Target, the Hypervirulence associated protein TUDOR domain-containing protein from Penicillium (possibly one domain of it): MSDNEVTDKHGNVINYGDYVSTKIRGGTHEGRVEEVITDLQRAEEVGVKNPPKIRFENKDGKMVAHNPGTLEVDETE

Starting design, a 90-residue minibinder: SLLAELLRRLGSPEAIAKFILKVMAGLSKEERKRLSREIARAFVELGFSKESINEMMRYAMKEAKSEEEFELARKALKRAYKAVRAAEAQ

The two are predicted to dock like this:
């Protein structure tokens, strides 16, 4: 079984398209998940270290990557 | 089920994502809620993998005509993902 599943700080599964947020120094990064990076080759290609990482476009238009365990998935229905 | 047969005939994550985008956009809130439950049940019945559902999400985001349209499909797919995940945990 190949399971590339990652979870947020509350144990919620993080999927492509989820809206996620995290507090940073001086504010908040938030956006829709564009990539769930779990393998080293892909991490190297995009320039992130120590997968897994969650990549999303922040509100300011910049691509950011965060550890899954620092994120909070918006579960609002 | 009839929905499971339709989904089986569509045959690919791309076709299924496009179908879900189209049908959800045309429904009322109550109809979307009902159909989303039926889609989740059908995904479990068909044995779709979590990875296939992730592919459907990627296609839905690519093909959606608006953020609102994507969000309707995403919610349905997320419900289906959770149902498949729960079934695999059995």
């Amino acid at each position: 079984m190949s399971d590339n599943e990652v979870t947020d700080k509350h144990g919620n599964v993080i999927n492509y398209g989820d809206y996620v947020s995290t507090k940073i120094r001086g504010g908040t990064h938030e956006g829709r998940v564009e990539e769930v990076i779990t393998d080293l080759q892909r991490a190297e290609e995009v320039g992130v270290k120590n997968p897994p990482k969650i990549r999303f476009e922040n509100k300011d238009g910049k691509m950011v990557a965060h550890n899954p365990g620092t994120l909070e998935v918006d579960e609002t229905e | 089920s009839l929905l499971a047969e339709l989904l089986r005939r569509l045959g690919s994550p791309e076709a299924i994502a496009k179908f879900i985008l189209k049908v959800m956009a045309g429904l009322s809130k109550e109809e979307r809620k009902r159909l989303s439950r039926e889609i989740a049940r059908a995904f479990v019945e068909l044995g779709f993998s979590k990875e296939s559902i992730n592919e459907m999400m990627r296609y839905a985001m690519k093909e959606a005509k608006s953020e609102e349209e994507f969000e309707l499909a995403r919610k349905a797919l997320k419900r289906a993902y959770k149902a498949v995940r729960a079934a695999e945990a059995q």

The site on the target combines strand residues G17, D18 and R32 with loop residues D3, E5, T7, V13 to Y16 and E75 to E77. It is largely acidic, with R32 supplying a positive charge, and the binder meets it with helices 4 and 5. Every structure and outcome here is computed, and none has been tested in the laboratory. All changes are in the binder, and each variant is built from and compared with the best design so far.

Problem: What do K78->E and K82->R, both in helix 5, do to the starting design?

Solution: They bring a large predicted loss, and the model cannot place the variant reliably. K78 had hydrogen bonded to the target's N15 and V13 backbone and formed a salt bridge with D18, while K82 paired with the target's E75. Arginine keeps its position positive, so the likelier culprit is glutamate facing the acidic D18, though neither change is tested alone.

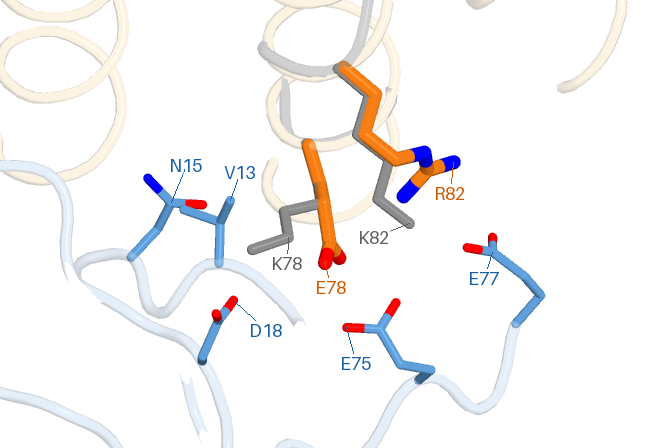
K78->E and K82->R laid onto the earlier pose near the target's V13, N15, D18, E75 and E77, with old side chains gray, new ones orange and target residues blue. The close-ups each come from a single predicted structure, whose polar contacts are dashed; the description keeps to bonds found in a majority of the models.

Problem: How does a variant with L6->I in helix 1 and M57->L in helix 4 fare?

Solution: It is a better predicted binder and becomes the best design so far. Position 6 has no lasting contact with the target either way. L57 rests against the target's N15 as methionine did, and the binder's M61 gains a contact with the target's E34. The less flexible leucine may help, but the credit belongs to the pair.

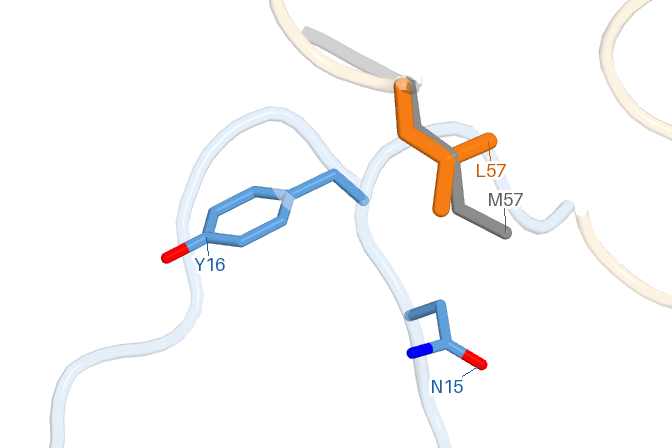
M57->L beside the target's N15 and Y16.

Problem: What follows from R74->N and E88->R in helix 5?

Solution: The variant underperforms badly in silico, with no dependable bound position. R74 had lain against the target's G17 and made a salt bridge with D18, despite the like charge of R32 nearby. E88 had no regular partner, which suggests that the damage comes from the short, neutral asparagine.

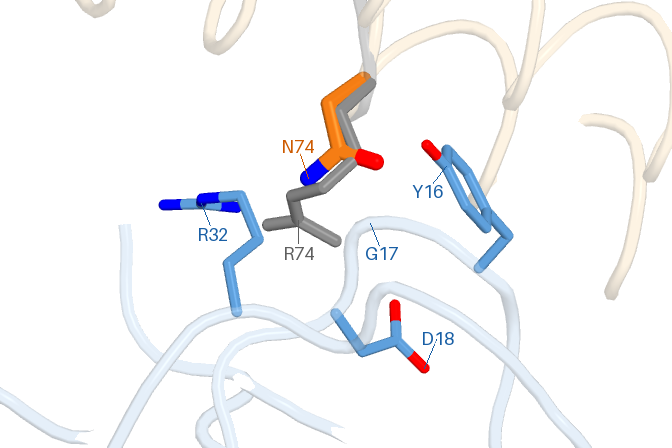
R74->N with the target's Y16, G17, D18 and R32.

Problem: How do E67->N and K75->E in helix 5 affect the design?

Solution: Together they are predicted to diminish binding. Position 67 trades a salt bridge and close contact with the target's R32 for a hydrogen bond. K75 had touched the target's E77 and bonded to its backbone, whereas the new glutamate loses touch with the target. Both changes make the charges less complementary, so either could be responsible.

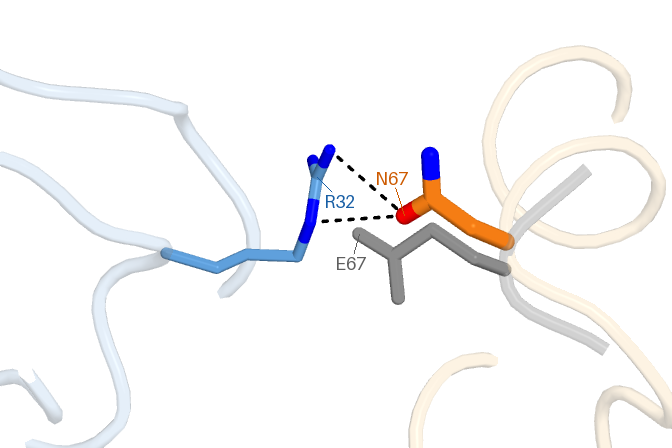
E67->N facing the target's R32.

Problem: What happens with M61->L in helix 4 and R74->S in helix 5?

Solution: The variant scores far below the best design so far. L61 still touches the target's E34 but leaves Y16, and the small S74 reaches neither G17 nor D18. The binder's R58 also loses a hydrogen bond to Y16, and R85 some contact with E5. R74 looks important again, although the leucine may share the blame.

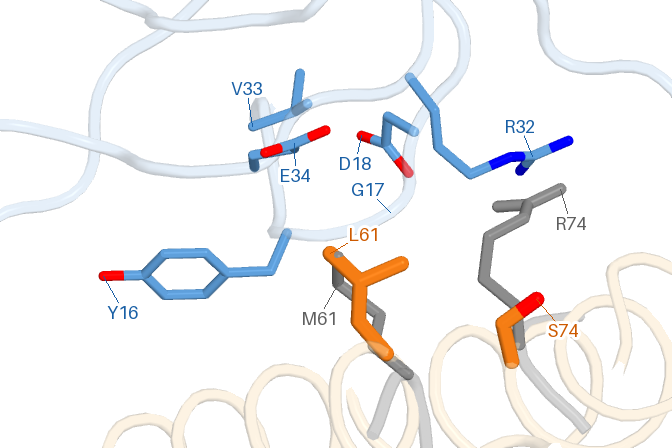
M61->L and R74->S near the target's Y16 to D18 and R32 to E34.

Problem: Where do K75->Y and Y81->Q in helix 5 leave the design?

Solution: It is a much poorer predicted binder, and its placement is uncertain. K75 had engaged the target's E77, while Y81 had covered the target's E5, V13 and N15 and hydrogen bonded to E5. Glutamine can form hydrogen bonds but lacks a broad ring, a plausible cause that cannot be separated from the loss of lysine.

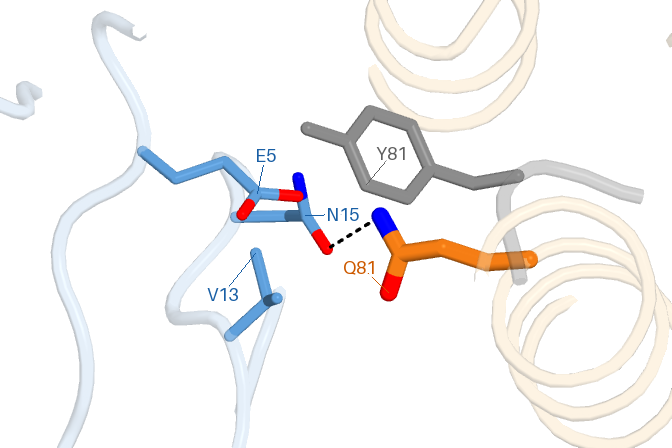
Y81->Q by the target's E5, V13 and N15.

Problem: What does L57->R in helix 4 do on its own?

Solution: The result is a predicted loss. Arginine touches the target's Y16 as well as N15, and the binder's K78 moves against D18. However, the binder's N54 loses its hydrogen bond to N15 and its contact with Y16, and K50 no longer leans on E5. The long, charged side chain may disturb its neighbors on the helix.

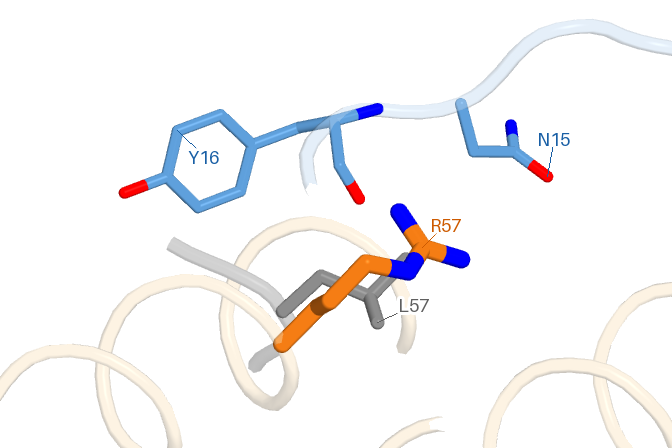
L57->R next to the target's N15 and Y16.

Problem: How does the design respond to R58->K in helix 4 and L77->I in helix 5?

Solution: This variant outperforms the best design so far in silico and replaces it. K58 stays against the target's Y16 without the hydrogen bond that arginine made, and the binder's position 77 remains out of steady contact. The contacts do not explain the gain, but that hydrogen bond appears dispensable.

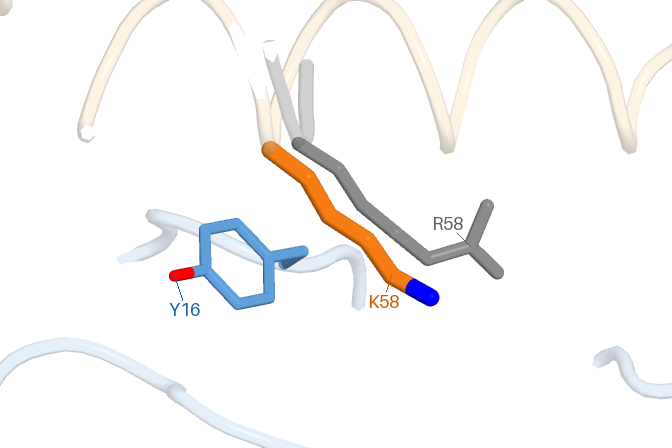
R58->K alongside the target's Y16.

Problem: What is the effect of R85->Y, toward the end of helix 5?

Solution: It is predicted to diminish binding sharply. Tyrosine lies against the target's E5 and V13, just as arginine did, but cannot form the salt bridge to E5. Since this is the only change, the result suggests that covering the same surface is no substitute for positive charge here.

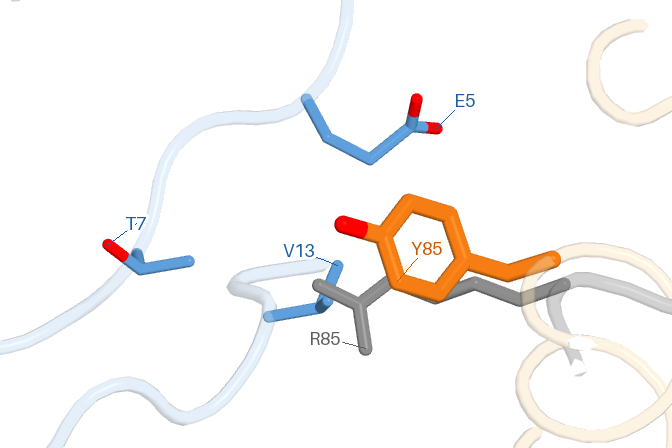
R85->Y near the target's E5, T7 and V13.

Problem: What comes of L3->I in helix 1?

Solution: Predicted binding is essentially unchanged, and the change is not kept. Neither side chain makes lasting contact with the target. The binder's M61 slips away from the target's Y16, with no evident cost in this variant.

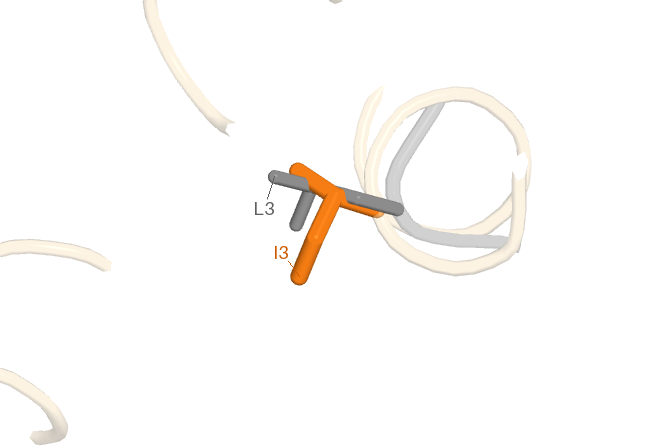
L3->I, with no target residue close enough to be drawn.

Problem: How does L57->R in helix 4 fare when joined by E71->D in helix 5?

Solution: The pair gives a large predicted loss. R57 keeps contact with the target's N15, and D71 keeps the salt bridge to R32. The binder's R74 gains contact with D18 and K75 with T76, but N54 again loses its hydrogen bond to N15, and K78 no longer presses against that residue. L57->R alone cost less in an earlier design, so the shorter aspartate may add to the harm.

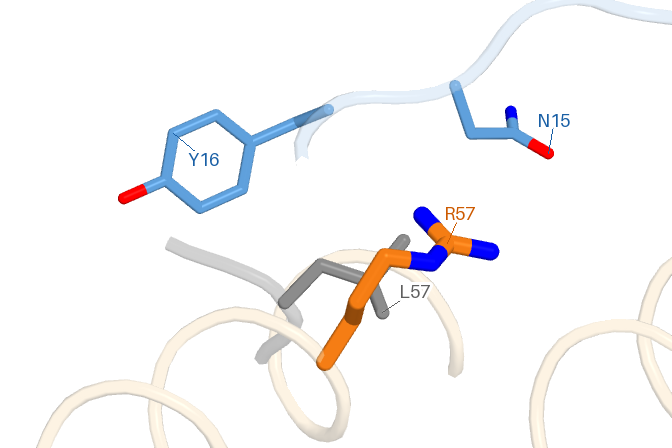
L57->R with the target's N15 and Y16.

Problem: What do K78->Q and Y81->R in helix 5 produce?

Solution: The variant scores far below the best design so far, and the model finds no convincing way to seat it. Glutamine cannot reproduce the salt bridge from K78 to the target's D18, and arginine replaces the ring that spanned E5, V13 and N15. Both original residues touched V13 and N15, so that loop probably loses much of its support at once.

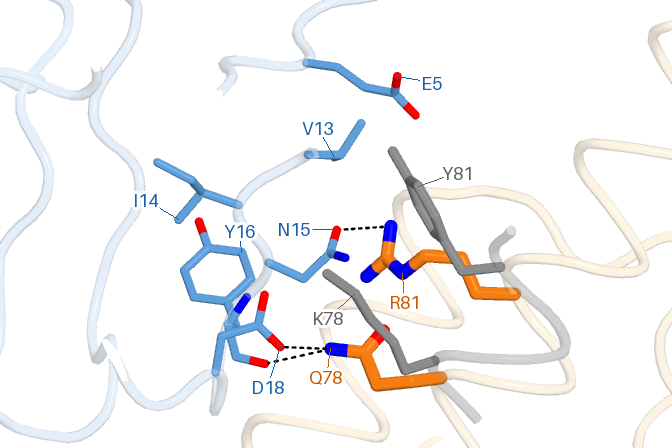
K78->Q and Y81->R around the target's E5, V13 to Y16 and D18.

Problem: What results from E71->A alone, in helix 5?

Solution: It makes a poorer predicted binder. The salt bridge to the target's R32 disappears, and alanine only grazes the target's E77. The binder's K78 gains contact with D18, apparently too little to replace the missing charge pair.

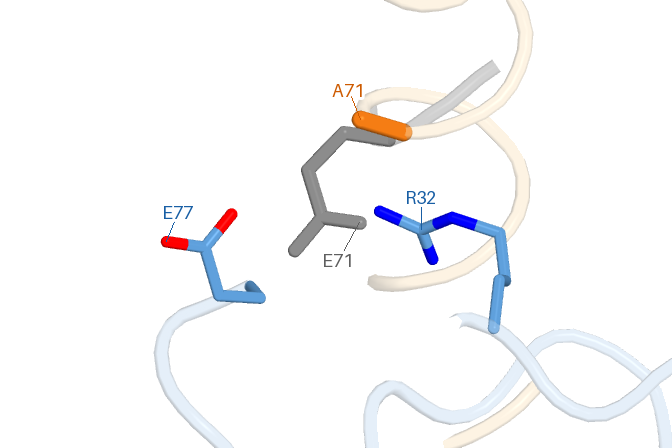
E71->A with the target's R32 and E77.

Problem: And what about E71->W at the same position?

Solution: This variant underperforms by a wide margin in silico. Tryptophan lies against the target's R32 but offers no negative charge, and the binder's R74 loses contact with G17. Bulk may therefore add a disturbance on top of the lost salt bridge. Even aspartate, tested only in a pair, has given no sign of matching glutamate.

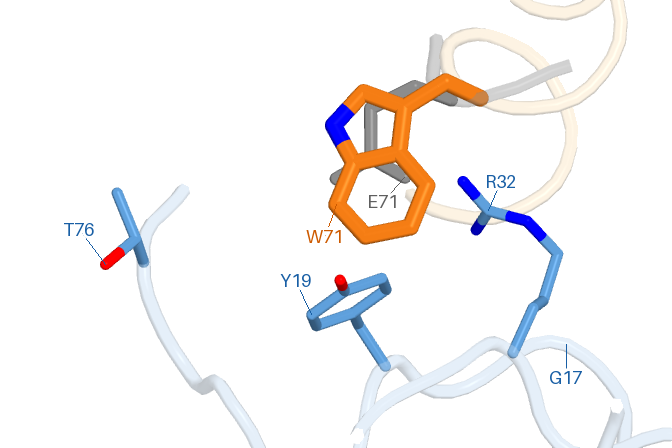
E71->W among the target's G17, Y19, R32 and T76.

Problem: How does L57->T in helix 4 turn out?

Solution: It is predicted to boost binding and is carried forward. Threonine rests against the target's Y16, where leucine touched N15. The binder's F70 gives up contact with G17, and K78 eases off N15 while keeping its hydrogen bond. A compact, partly polar side chain may suit this spot, though the contacts alone do not account for the gain.

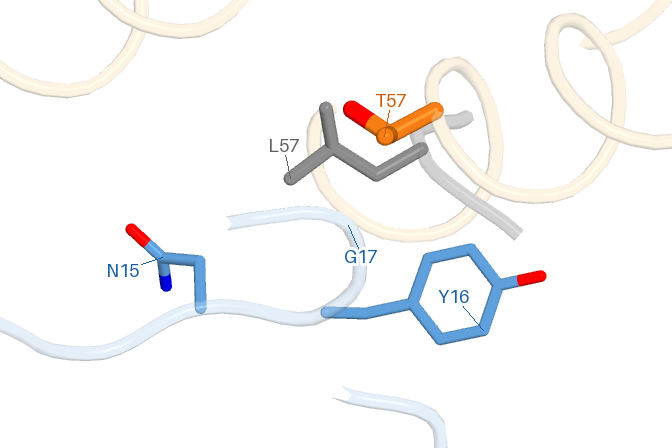
L57->T beside the target's N15, Y16 and G17.

Problem: What does M61->F in helix 4 do?

Solution: The variant scores level with the best design so far and is not adopted. Phenylalanine sits against the target's Y16, as methionine does. The position seems to accept a ring without benefiting from it.

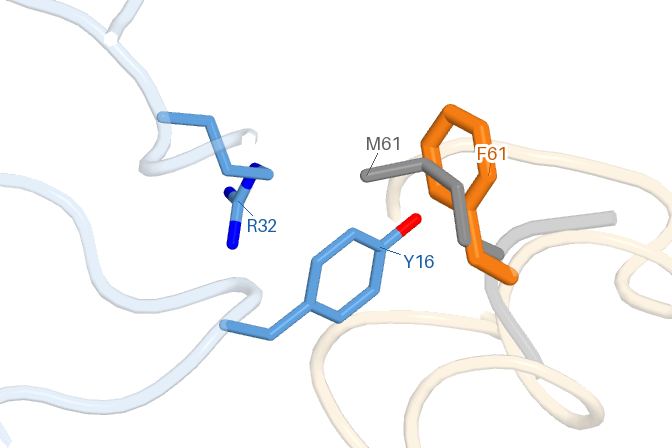
M61->F near the target's Y16 and R32.

Problem: What is the outcome of T57->V with M61->L, both in helix 4?

Solution: They cause a large predicted loss. Both residues still touch the target's Y16, and the binder's K75 gains a hydrogen bond to the T76 backbone. Yet K50 loses its salt bridge to E5, N54 its hydrogen bond to N15, and R85 its contact with V13. Valine resembles threonine without the hydroxyl, and leucine branches where methionine does not. Either might shift the binder, and this variant cannot tell them apart.

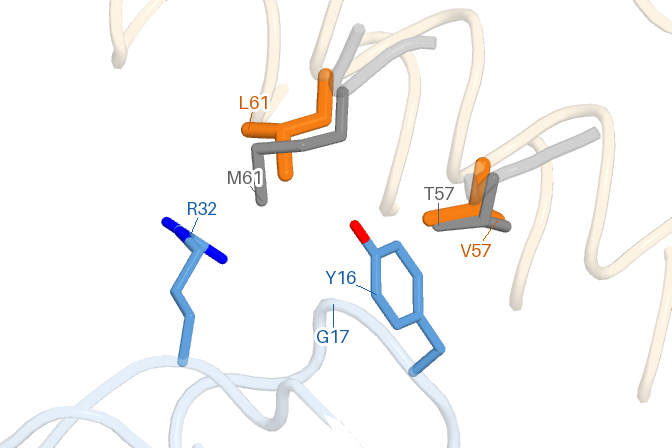
T57->V and M61->L by the target's Y16, G17 and R32.

Problem: How do K75->H and K82->N in helix 5 perform?

Solution: The variant is a poorer predicted binder. H75 stays against the target's E77, but N82 loses the salt bridge to the target's E75 and merely brushes V13. The binder's N54 also loses its hydrogen bond to N15, and Y81 some contact with E5. Replacing two lysines with largely neutral residues probably weakens attraction to the target's acidic tail.

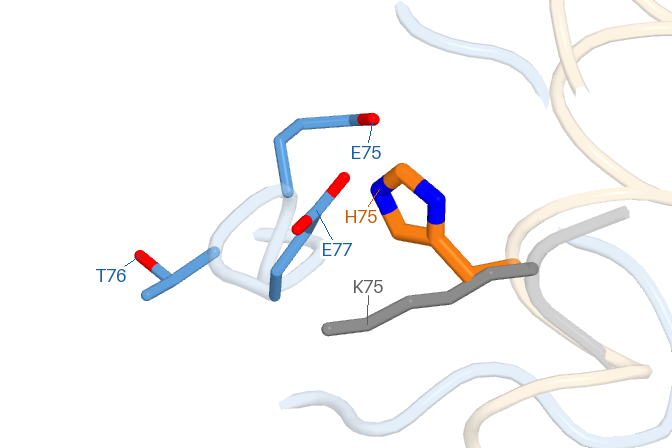
K75->H next to the target's E75, T76 and E77.

The best design overall carries L6->I, M57->T, R58->K and L77->I. It is a far better predicted binder than the start, and its interface is modelled with confidence.

Final design: SLLAEILRRLGSPEAIAKFILKVMAGLSKEERKRLSREIARAFVELGFSKESINEMTKYAMKEAKSEEEFELARKAIKRAYKAVRAAEAQ

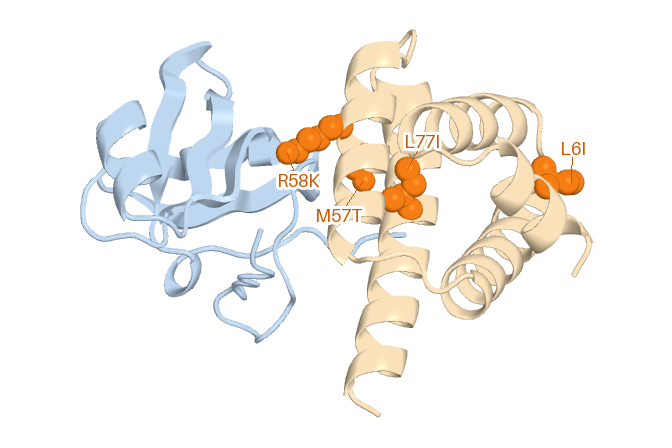
The whole final complex, with the target pale blue, the binder pale orange and side chains that differ from the start as orange spheres.

For this target, the predictions favor a helix 5 that mirrors the charges opposite it. R74 and K78 pair with the target's D18, R85 with E5 and K82 with E75, while K75 lies against E77. E67 and E71 answer the target's R32, which F70 also touches, and Y81 spreads a hydrogen-bonding ring over E5, V13 and N15. The evidence is clearest for arginine at 85 and glutamate at 71, which were changed singly. It is less direct for the positions changed only in pairs, and F70 is untested.

On helix 4, the predictions favor threonine at 57, lysine at 58 and methionine or phenylalanine at 61, all against the target's Y16. K50 pairs with D3 and E5, and N54 hydrogen bonds to N15, a bond missing from several poorer variants. The changes to avoid are those that remove or reverse a paired charge, replace the ring at 81, or put arginine at 57 or tryptophan at 71. Leucine at 61 is also suspect, though never tested alone.